# A nanobody against a Zeaxanthinibacter NIL domain-containing protein

The surface this nanobody covers on the NIL domain-containing protein from Zeaxanthinibacter spans a helix and a neighbouring strand. It mixes charged side chains, hydrophobic patches and exposed backbone. All structures and binding effects here are computed, and none comes from experiment.

Target sequence: MKVLAHVKDFSSISDKMKIQRNLSKIMNVRILDSDLHTQALTILCGNEFALEQAIRELDRIGLPATFQVLNGQKRSSERSPQPVI

Starting nanobody: QVQLQESGGGLVQPGGSLRLSCAASGRTSSGYYTGWFRQAPGKGREFVASIRWDGGSTDYTDSVKGRFTISRDNAKNTMYLQMNNLKPEDTATYYCARFLTSDRIFSEETVLHWGQGTQVTVSS

Predicted complex (target, then binder):
């Protein structure tokens, strides 16, 4: 799954290096792009567990983020509860 | 794929208590932040409470502080909302939610998975 992260405190080359160094160690996580000017990080996650590990690691290194699954087909992408069954 | 299943809703009198549960299925963790929203008839969904995976950070909307307590049992992959001193204005459908955030922005846009909803009705 491809994931876009907005990293509100991403403000320096040092932050970029921290992101690269720490996320590259996570199984099934690959950095596709990082953009300091837009504070955006694009990653490829093999599964939701890899995504959870990326979320956790960014918080651990002081760069907390909000994530958005791109082209996702999850029920949460519809923003509505399931009908009562 | 993760599915969230709420339970524990019902009809109670004002001043009563309920405990909601949210069990995550699909053998994954329930998420880094999880929590509850509620939706009263004719209103939008509003944030109620959230908890970090380790229990070390909780957030509550002001109208429930001191009455509601969120907790989490990671061994059971289950989250709880203890609701005490219930009031008629707490009447709503309650949804558990798994967030895609670590920056503590808890809005509908940051929810990855919603539960199916459980009804809480507070009426004499």
């Amino acid at each position: 799954m491809k994931v876009l992260a907005h990293v509100k405190d991403f403000s320096s080359i040092s932050d970029k290096m921290k992101i690269q160094r720490n996320l590259s160690k996570i199984m099934n996580v690959r950095i596709l792009d990082s953009d300091l000017h837009t504070q955006a990080l694009t990653i490829l996650c093999g599964n939701e567990f890899a995504l959870e590990q990326a979320i956790r690691e960014l918080d651990r290194i002081g760069l907390p983020a909000t994530f958005q699954v791109l082209n996702g087909q999850k029920r949460s992408s519809e923003r509505s509860p399931q009908p009562v069954i | 794929q993760v599915q969230l299943q709420e339970s524990g809703g019902g009809l109670v009198q004002p001043g009563g208590s309920l405990r909601l549960s949210c069990a995550a299925s699909g053998r994954t963790s329930s998420g880094y932040y999880t929590g509850w929203f509620r939706q009263a008839p004719g209103k939008g969904r509003e944030f109620v409470a959230s908890i970090r995976w380790d229990g070390g950070s909780t957030d509550y909307t002001d109208s429930v502080k001191g009455r509601f307590t969120i907790s989490r049992d990671n061994a059971k992959n289950t989250m709880y909302l203890q609701m005490n001193n219930l009031k008629p204005e707490d009447t709503a459908t309650y949804y558990c939610a798994r967030f895609l955030t670590s920056d503590r922005i808890f809005s509908e846009e940051t929810v990855l998975h919603w539960g199916q909803g459980t009804q809480v009705t507070v009426s004499s």

Numbering is sequential along each chain, not by an antibody scheme. At the start, the binder's Tyr32 (CDR1), Trp53 (CDR2), Arg98 and His113 (both CDR3) meet the helix, while CDR3 residues 100 to 103 follow the target's Pro64 to Phe67. Each variant is built on, and compared with, the incumbent, the best design so far.

## 1. Position 32

Alanine in place of the binder's Tyr32 is predicted to diminish binding. Tyrosine packs against the target's Ile55, Arg56 and Asp59, hydrogen-bonds to Asp59, and reaches Glu52 through its backbone. The variant has no reliable pose, plausibly because a methyl group cannot replace the ring in this setting.

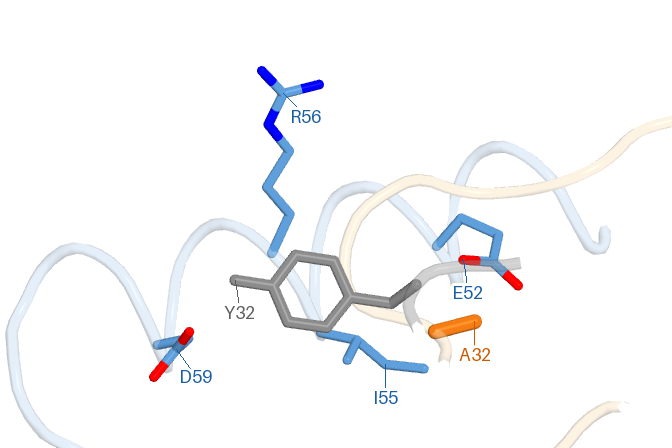
Alanine in place of Tyr32, overlaid on the earlier pose by Glu52, Ile55, Arg56 and Asp59, with the old side chain gray, the new orange and target residues blue. The close-ups each come from a single predicted structure, whose polar contacts are dashed; some don't hold up in repeat predictions, and the text doesn't count them.

## 2. Positions 32, 100 and 105

Together, alanine in place of Tyr32, methionine in place of Leu100 and glutamate in place of Ile105 are predicted to diminish binding sharply. In the incumbent, Leu100 rests on the target's Leu51 and Phe67, and Ile105 grazes Thr66. The variant's placement is uncertain, and neither CDR3 mutation can be judged separately.

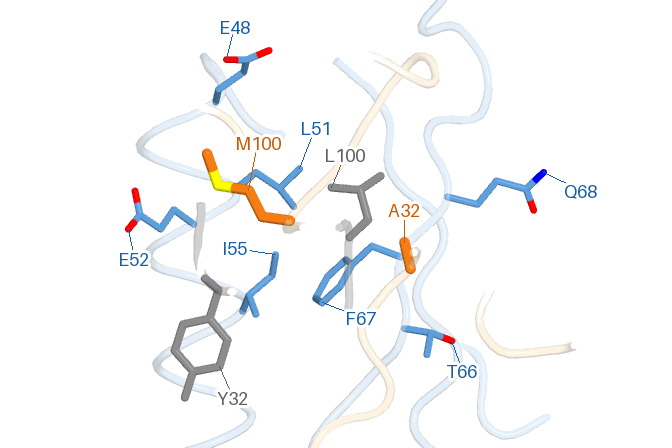
Methionine at 100 and alanine at 32, near the target's Leu51, Glu52, Ile55 and Phe67.

## 3. Position 100

Valine in place of Leu100 is predicted to diminish binding greatly. Besides its packing, leucine pairs backbone to backbone with the target's Phe67. No dependable pose emerges for valine, whose shorter, beta-branched side chain may not reach the hydrophobic patch.

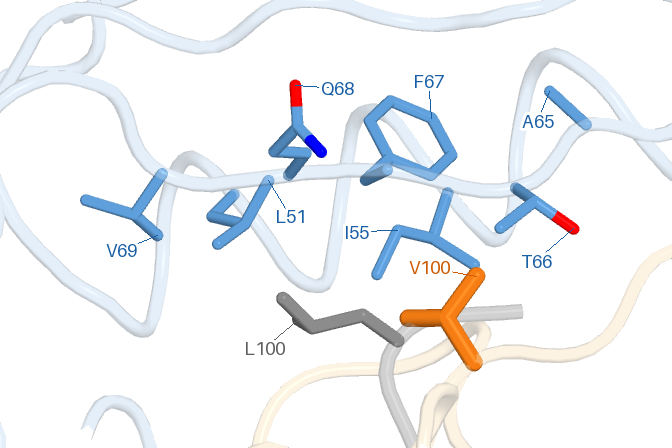
Valine in place of Leu100, overlaid on the earlier pose by the target's Leu51, Ile55 and Phe67.

## 4. Positions 32, 102 and 111

Leucine in place of Tyr32, threonine in place of Ser102 and alanine in place of Val111 are jointly predicted to diminish binding. Ser102 packs on the target's Asp59 and hydrogen-bonds to the Ala65 backbone, while Val111 has no steady contact. Losing tyrosine's hydroxyl or crowding position 102 could matter, but the variant's pose is too uncertain to tell.

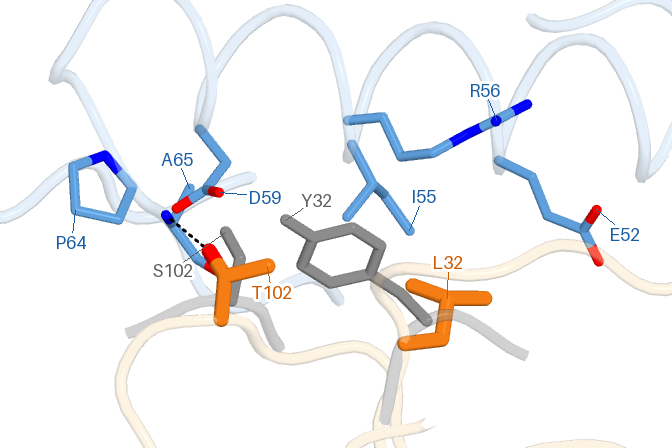
Threonine at 102 and leucine at 32, near the target's Ile55, Asp59, Pro64 and Ala65.

## 5. Positions 99, 100 and 112

Leucine in place of Phe99, methionine in place of Leu100 and tyrosine in place of Leu112 are predicted to boost binding. Met100 keeps leucine's contacts and extends to the target's Gln68 and Val69. Where Leu112 only brushed Glu48 and Val69, tyrosine packs on Glu48, Leu51 and Glu52 and hydrogen-bonds to Glu52. Leu99 gains a faint touch on Ile55.

Elsewhere, the binder's Ser29 now bonds to Glu52, and its Asp103 pairs with the Ala65 backbone. Fuller coverage of helix and strand probably helps, though the credit is shared. All three mutations carry forward.

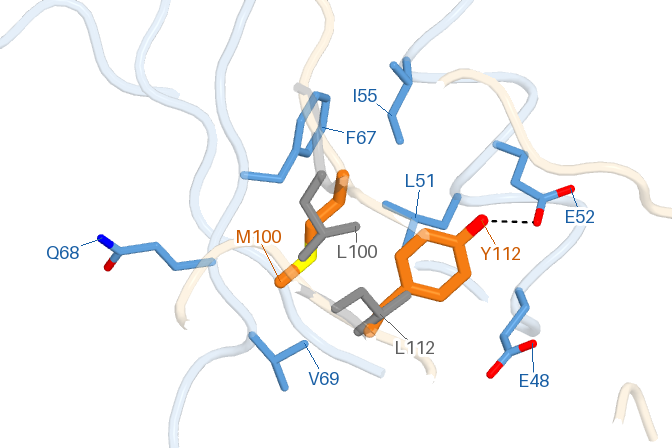
Methionine at 100 and tyrosine at 112, with the target's Glu48, Leu51, Glu52 and Phe67 to Val69.

## 6. Position 30

Arginine in place of Ser30 is predicted to diminish binding substantially. Like serine, it only skims the target's Glu52, forming no salt bridge. The binder shifts: Ser29 gains a hydrogen bond to Glu48, but Tyr112 and His113 lose contacts there, and Thr101 stops packing on Thr66. The cost seems to lie in that displacement.

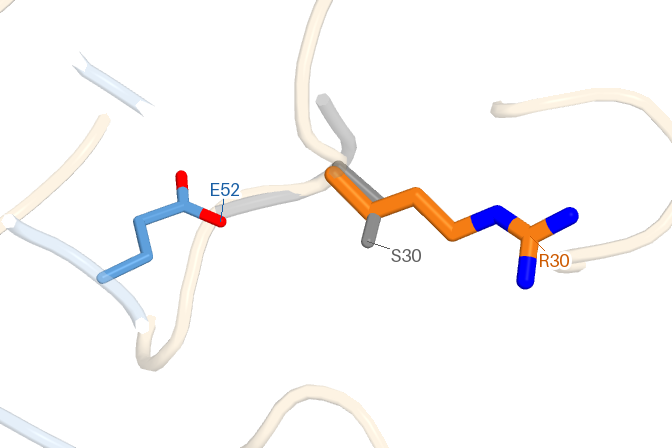
Arginine in place of Ser30 near the target's Glu52, with the old binder overlaid on the new pose.

## 7. Position 32

On the current incumbent, alanine in place of Tyr32 is predicted to diminish binding severely. Tyrosine's packing and its hydrogen bond to the target's Asp59 give way to glancing contact with Ile55 and Arg56. The pose moves, letting the binder's Arg52 form a salt bridge with Asp59 and Ser102 pack on Pro64, while Thr110 leaves Thr66. These gains apparently do not make up for the ring.

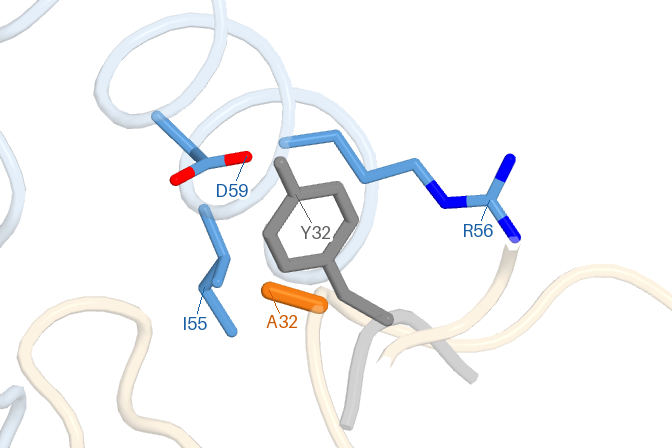
Alanine in place of Tyr32, beside the target's Ile55, Arg56 and Asp59.

## 8. Position 106

Tyrosine in place of Phe106, in CDR3, is predicted to boost binding and is kept. Neither residue touches the target steadily. The binder even loses Asp103's backbone pairing with Ala65 and Thr110's packing on Thr66, so the contacts do not explain the gain.

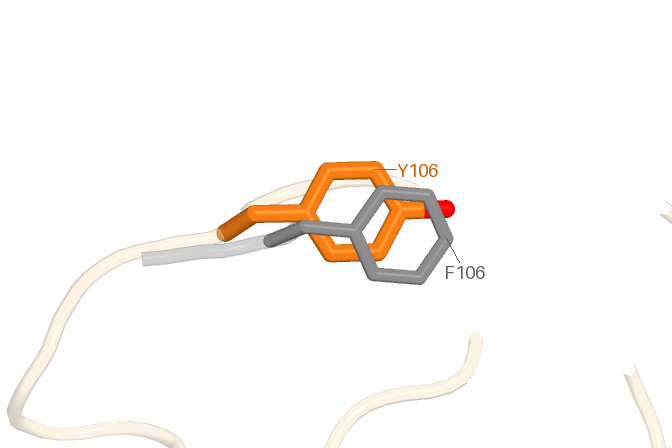
Tyrosine in place of Phe106, with no target residue near enough to draw.

## 9. Positions 30, 32 and 99

A variant with aspartate in place of Ser30, serine in place of Tyr32 and glutamine in place of Leu99 is predicted to diminish binding markedly. It cannot be placed with confidence. It removes the ring, puts negative charge near the target's Glu52 and makes a residue beside Ile55 polar, any of which might contribute.

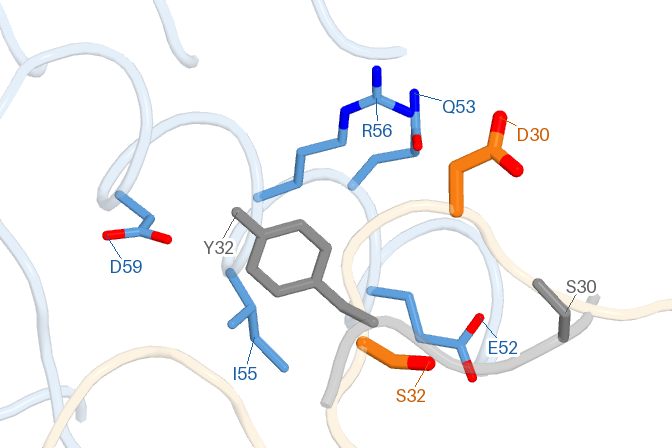
Serine at 32 and aspartate at 30, overlaid on the earlier pose by the target's Glu52, Ile55, Arg56 and Asp59.

## 10. Position 105

Glutamate in place of Ile105 is predicted to boost binding, and this variant becomes the incumbent. A marginal touch on the target's Thr66 turns into packing, perhaps because a long, polar side chain suits that site. The binder's Gly31 gains a backbone hydrogen bond to Glu52, while Asp103 gives up contacts with Lys8 and the Thr66 backbone.

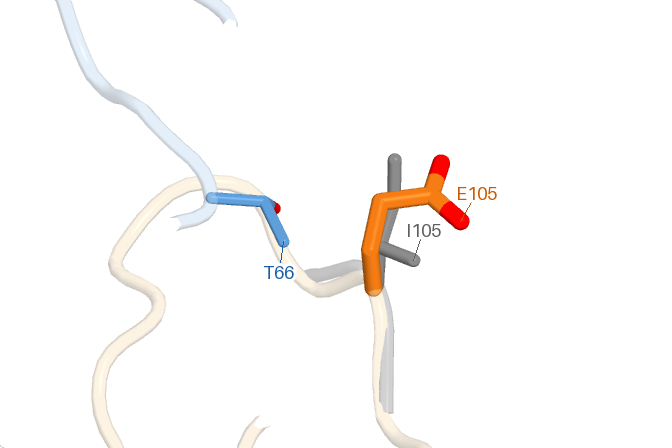
Glutamate in place of Ile105, beside the target's Thr66.

## 11. Positions 31, 103 and 105

Combining histidine in place of Gly31, glutamine in place of Asp103 and histidine in place of Glu105 is predicted to diminish binding greatly. The variant replaces both acidic residues at the target's Thr66 and adds bulk where glycine bonds to Glu52. With no trustworthy pose, these possible causes remain entangled.

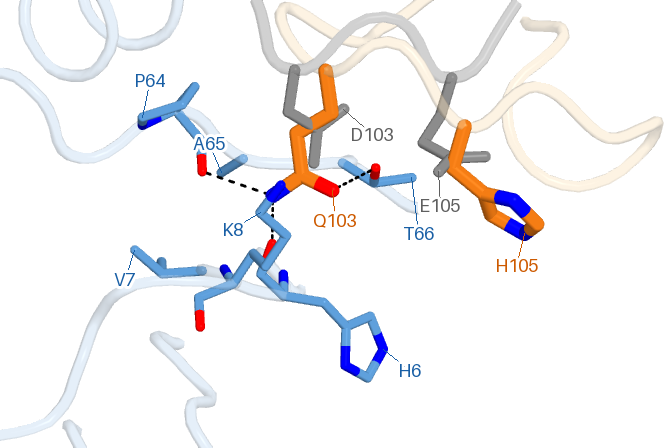
Glutamine at 103 and histidine at 105, near the target's Lys8, Pro64, Ala65 and Thr66.

## 12. Position 103

Tryptophan in place of Asp103 is predicted to diminish binding sharply. It retains contact with the target's Ala65 and a hydrogen bond to Thr66, and trades Pro64 for His6 and Lys8. The binder's Gly31 loses its bond to Glu52. Despite the indole's wider reach, a compact acidic residue appears to fit better.

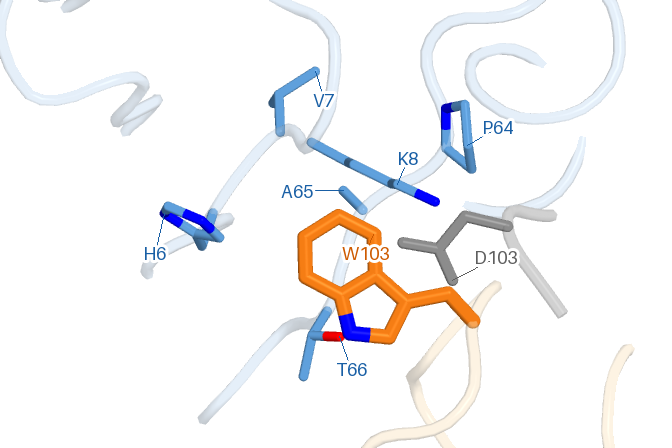
Tryptophan in place of Asp103, among the target's His6, Lys8, Ala65 and Thr66.

## 13. Positions 33, 102 and 103

Asparagine in place of Tyr33, arginine in place of Ser102 and glutamate in place of Asp103 are predicted to diminish binding heavily. Tyr33 only grazes the target's Asp59, but the other two sit closely against Ala65. Longer side chains there may disrupt the backbone pairing, although no convincing pose is available to show it.

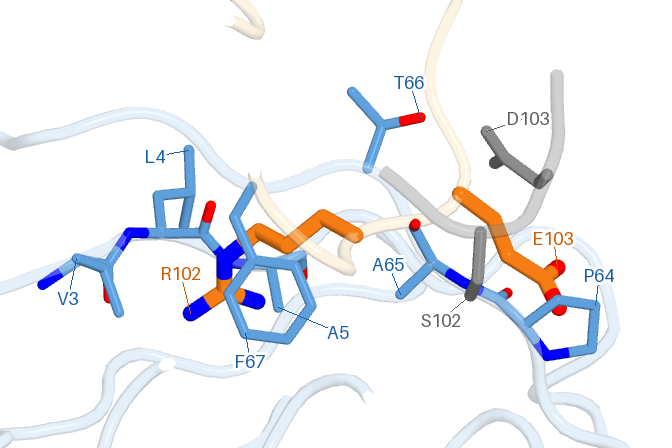
Glutamate at 103 and arginine at 102, overlaid on the earlier pose by the target's Pro64 to Phe67.

## 14. Positions 29, 32 and 105

With methionine in place of Ser29, glutamate in place of Tyr32 and leucine in place of Glu105, the mutations are predicted to diminish binding considerably. Ser29 packs on the target's Phe49 and offers Glu52 a hydroxyl that methionine lacks. Glutamate at 32 could repel Asp59, and leucine might loosen the Thr66 contact. The pose is unresolved, so these remain inferences.

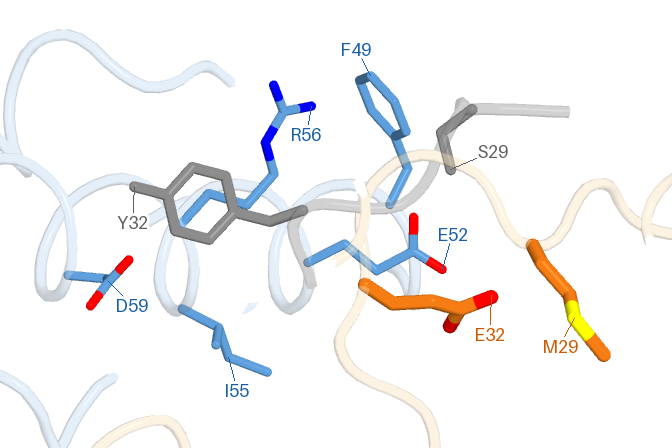
Glutamate at 32 and methionine at 29, near the target's Phe49, Glu52, Arg56 and Asp59.

## 15. Positions 30, 32 and 34

Arginine in place of Ser30, alanine in place of Tyr32 and serine in place of Thr34 are predicted to boost binding, and all are kept. Ala32 packs only on the target's Ile55, but the binder's Tyr33 takes over the packing and hydrogen bond at Asp59. Gly31's backbone bond moves from Glu52 to Arg56, which Arg30 lightly touches. Tyr112 leaves Leu51, and position 34 still has no steady contact.

Arg30 and Ala32 each fared poorly alone on an earlier incumbent. A joint rearrangement of CDR1 may explain the difference, though the intervening CDR3 mutations could also matter.

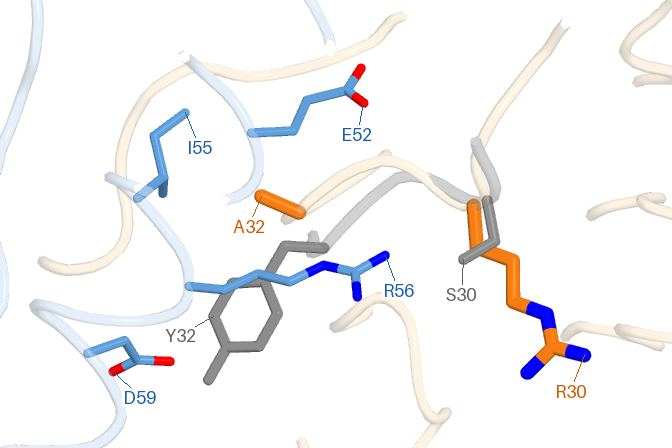
Alanine at 32 and arginine at 30, with the target's Glu52, Ile55, Arg56 and Asp59.

## 16. Position 30

Phenylalanine in place of Arg30 is predicted to diminish binding greatly. The light touch on the target's Arg56 disappears and the binder shifts, breaking hydrogen bonds from Ser29 to Glu52 and from Gly31 to Arg56. Met100 also leaves Gln68. New contacts from Ala32 to Glu52, and from Arg98 to Glu48 and Glu52, seem not to compensate. Position 30 may act mainly by shaping the loop.

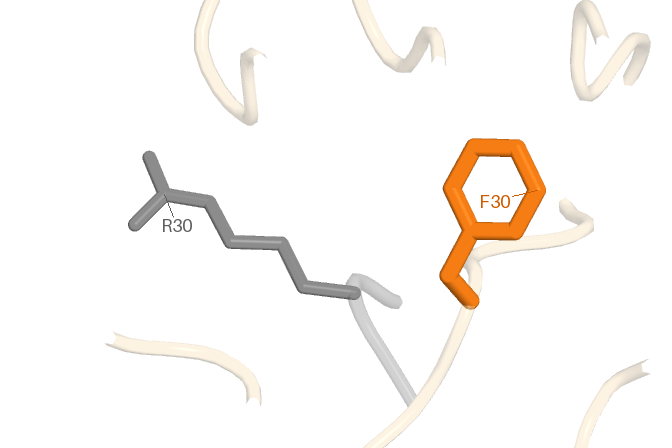
Phenylalanine in place of Arg30, with the old binder overlaid on the new pose and no target residue near enough to draw.

## The final design and what the target wants

Variant 15 is the best overall, with a confidently modelled interface and predicted binding far above the starting nanobody's.

Final sequence: QVQLQESGGGLVQPGGSLRLSCAASGRTSRGAYSGWFRQAPGKGREFVASIRWDGGSTDYTDSVKGRFTISRDNAKNTMYLQMNNLKPEDTATYYCARLMTSDREYSEETVYHWGQGTQVTVSS

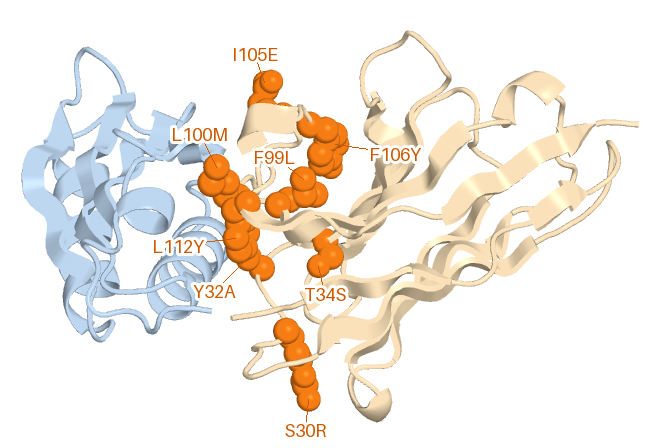
The final complex, with the target pale blue, the binder pale orange and side chains that differ from the start as orange spheres.

Along the target's helix, the predictions favor hydrogen-bond donors and positive charge facing the acidic residues: the binder's Ser29, Arg98 and Tyr112 at Glu52, and His113 at Glu48. Binder Trp53 covers Arg56. The target's Asp59 is best served by a tyrosine, at binder position 32 or, with the rearranged CDR1, at 33.

Along the strand, they favor backbone pairing from binder positions 100 and 102 to the target's Phe67 and Ala65. Position 100 suits a long hydrophobic side chain such as methionine, and 102 a small serine. Thr101, Asp103 and Glu105 supply polar side chains around the target's Thr66. Tyrosine at binder position 106 is also preferred, without a steady contact.

The predictions argue against valine at 100, tryptophan at 103, phenylalanine at 30, and removing Tyr32 with no suitable replacement for its contacts. CDR1 mutations are best judged together, since one that is costly alone can belong to a favored combination.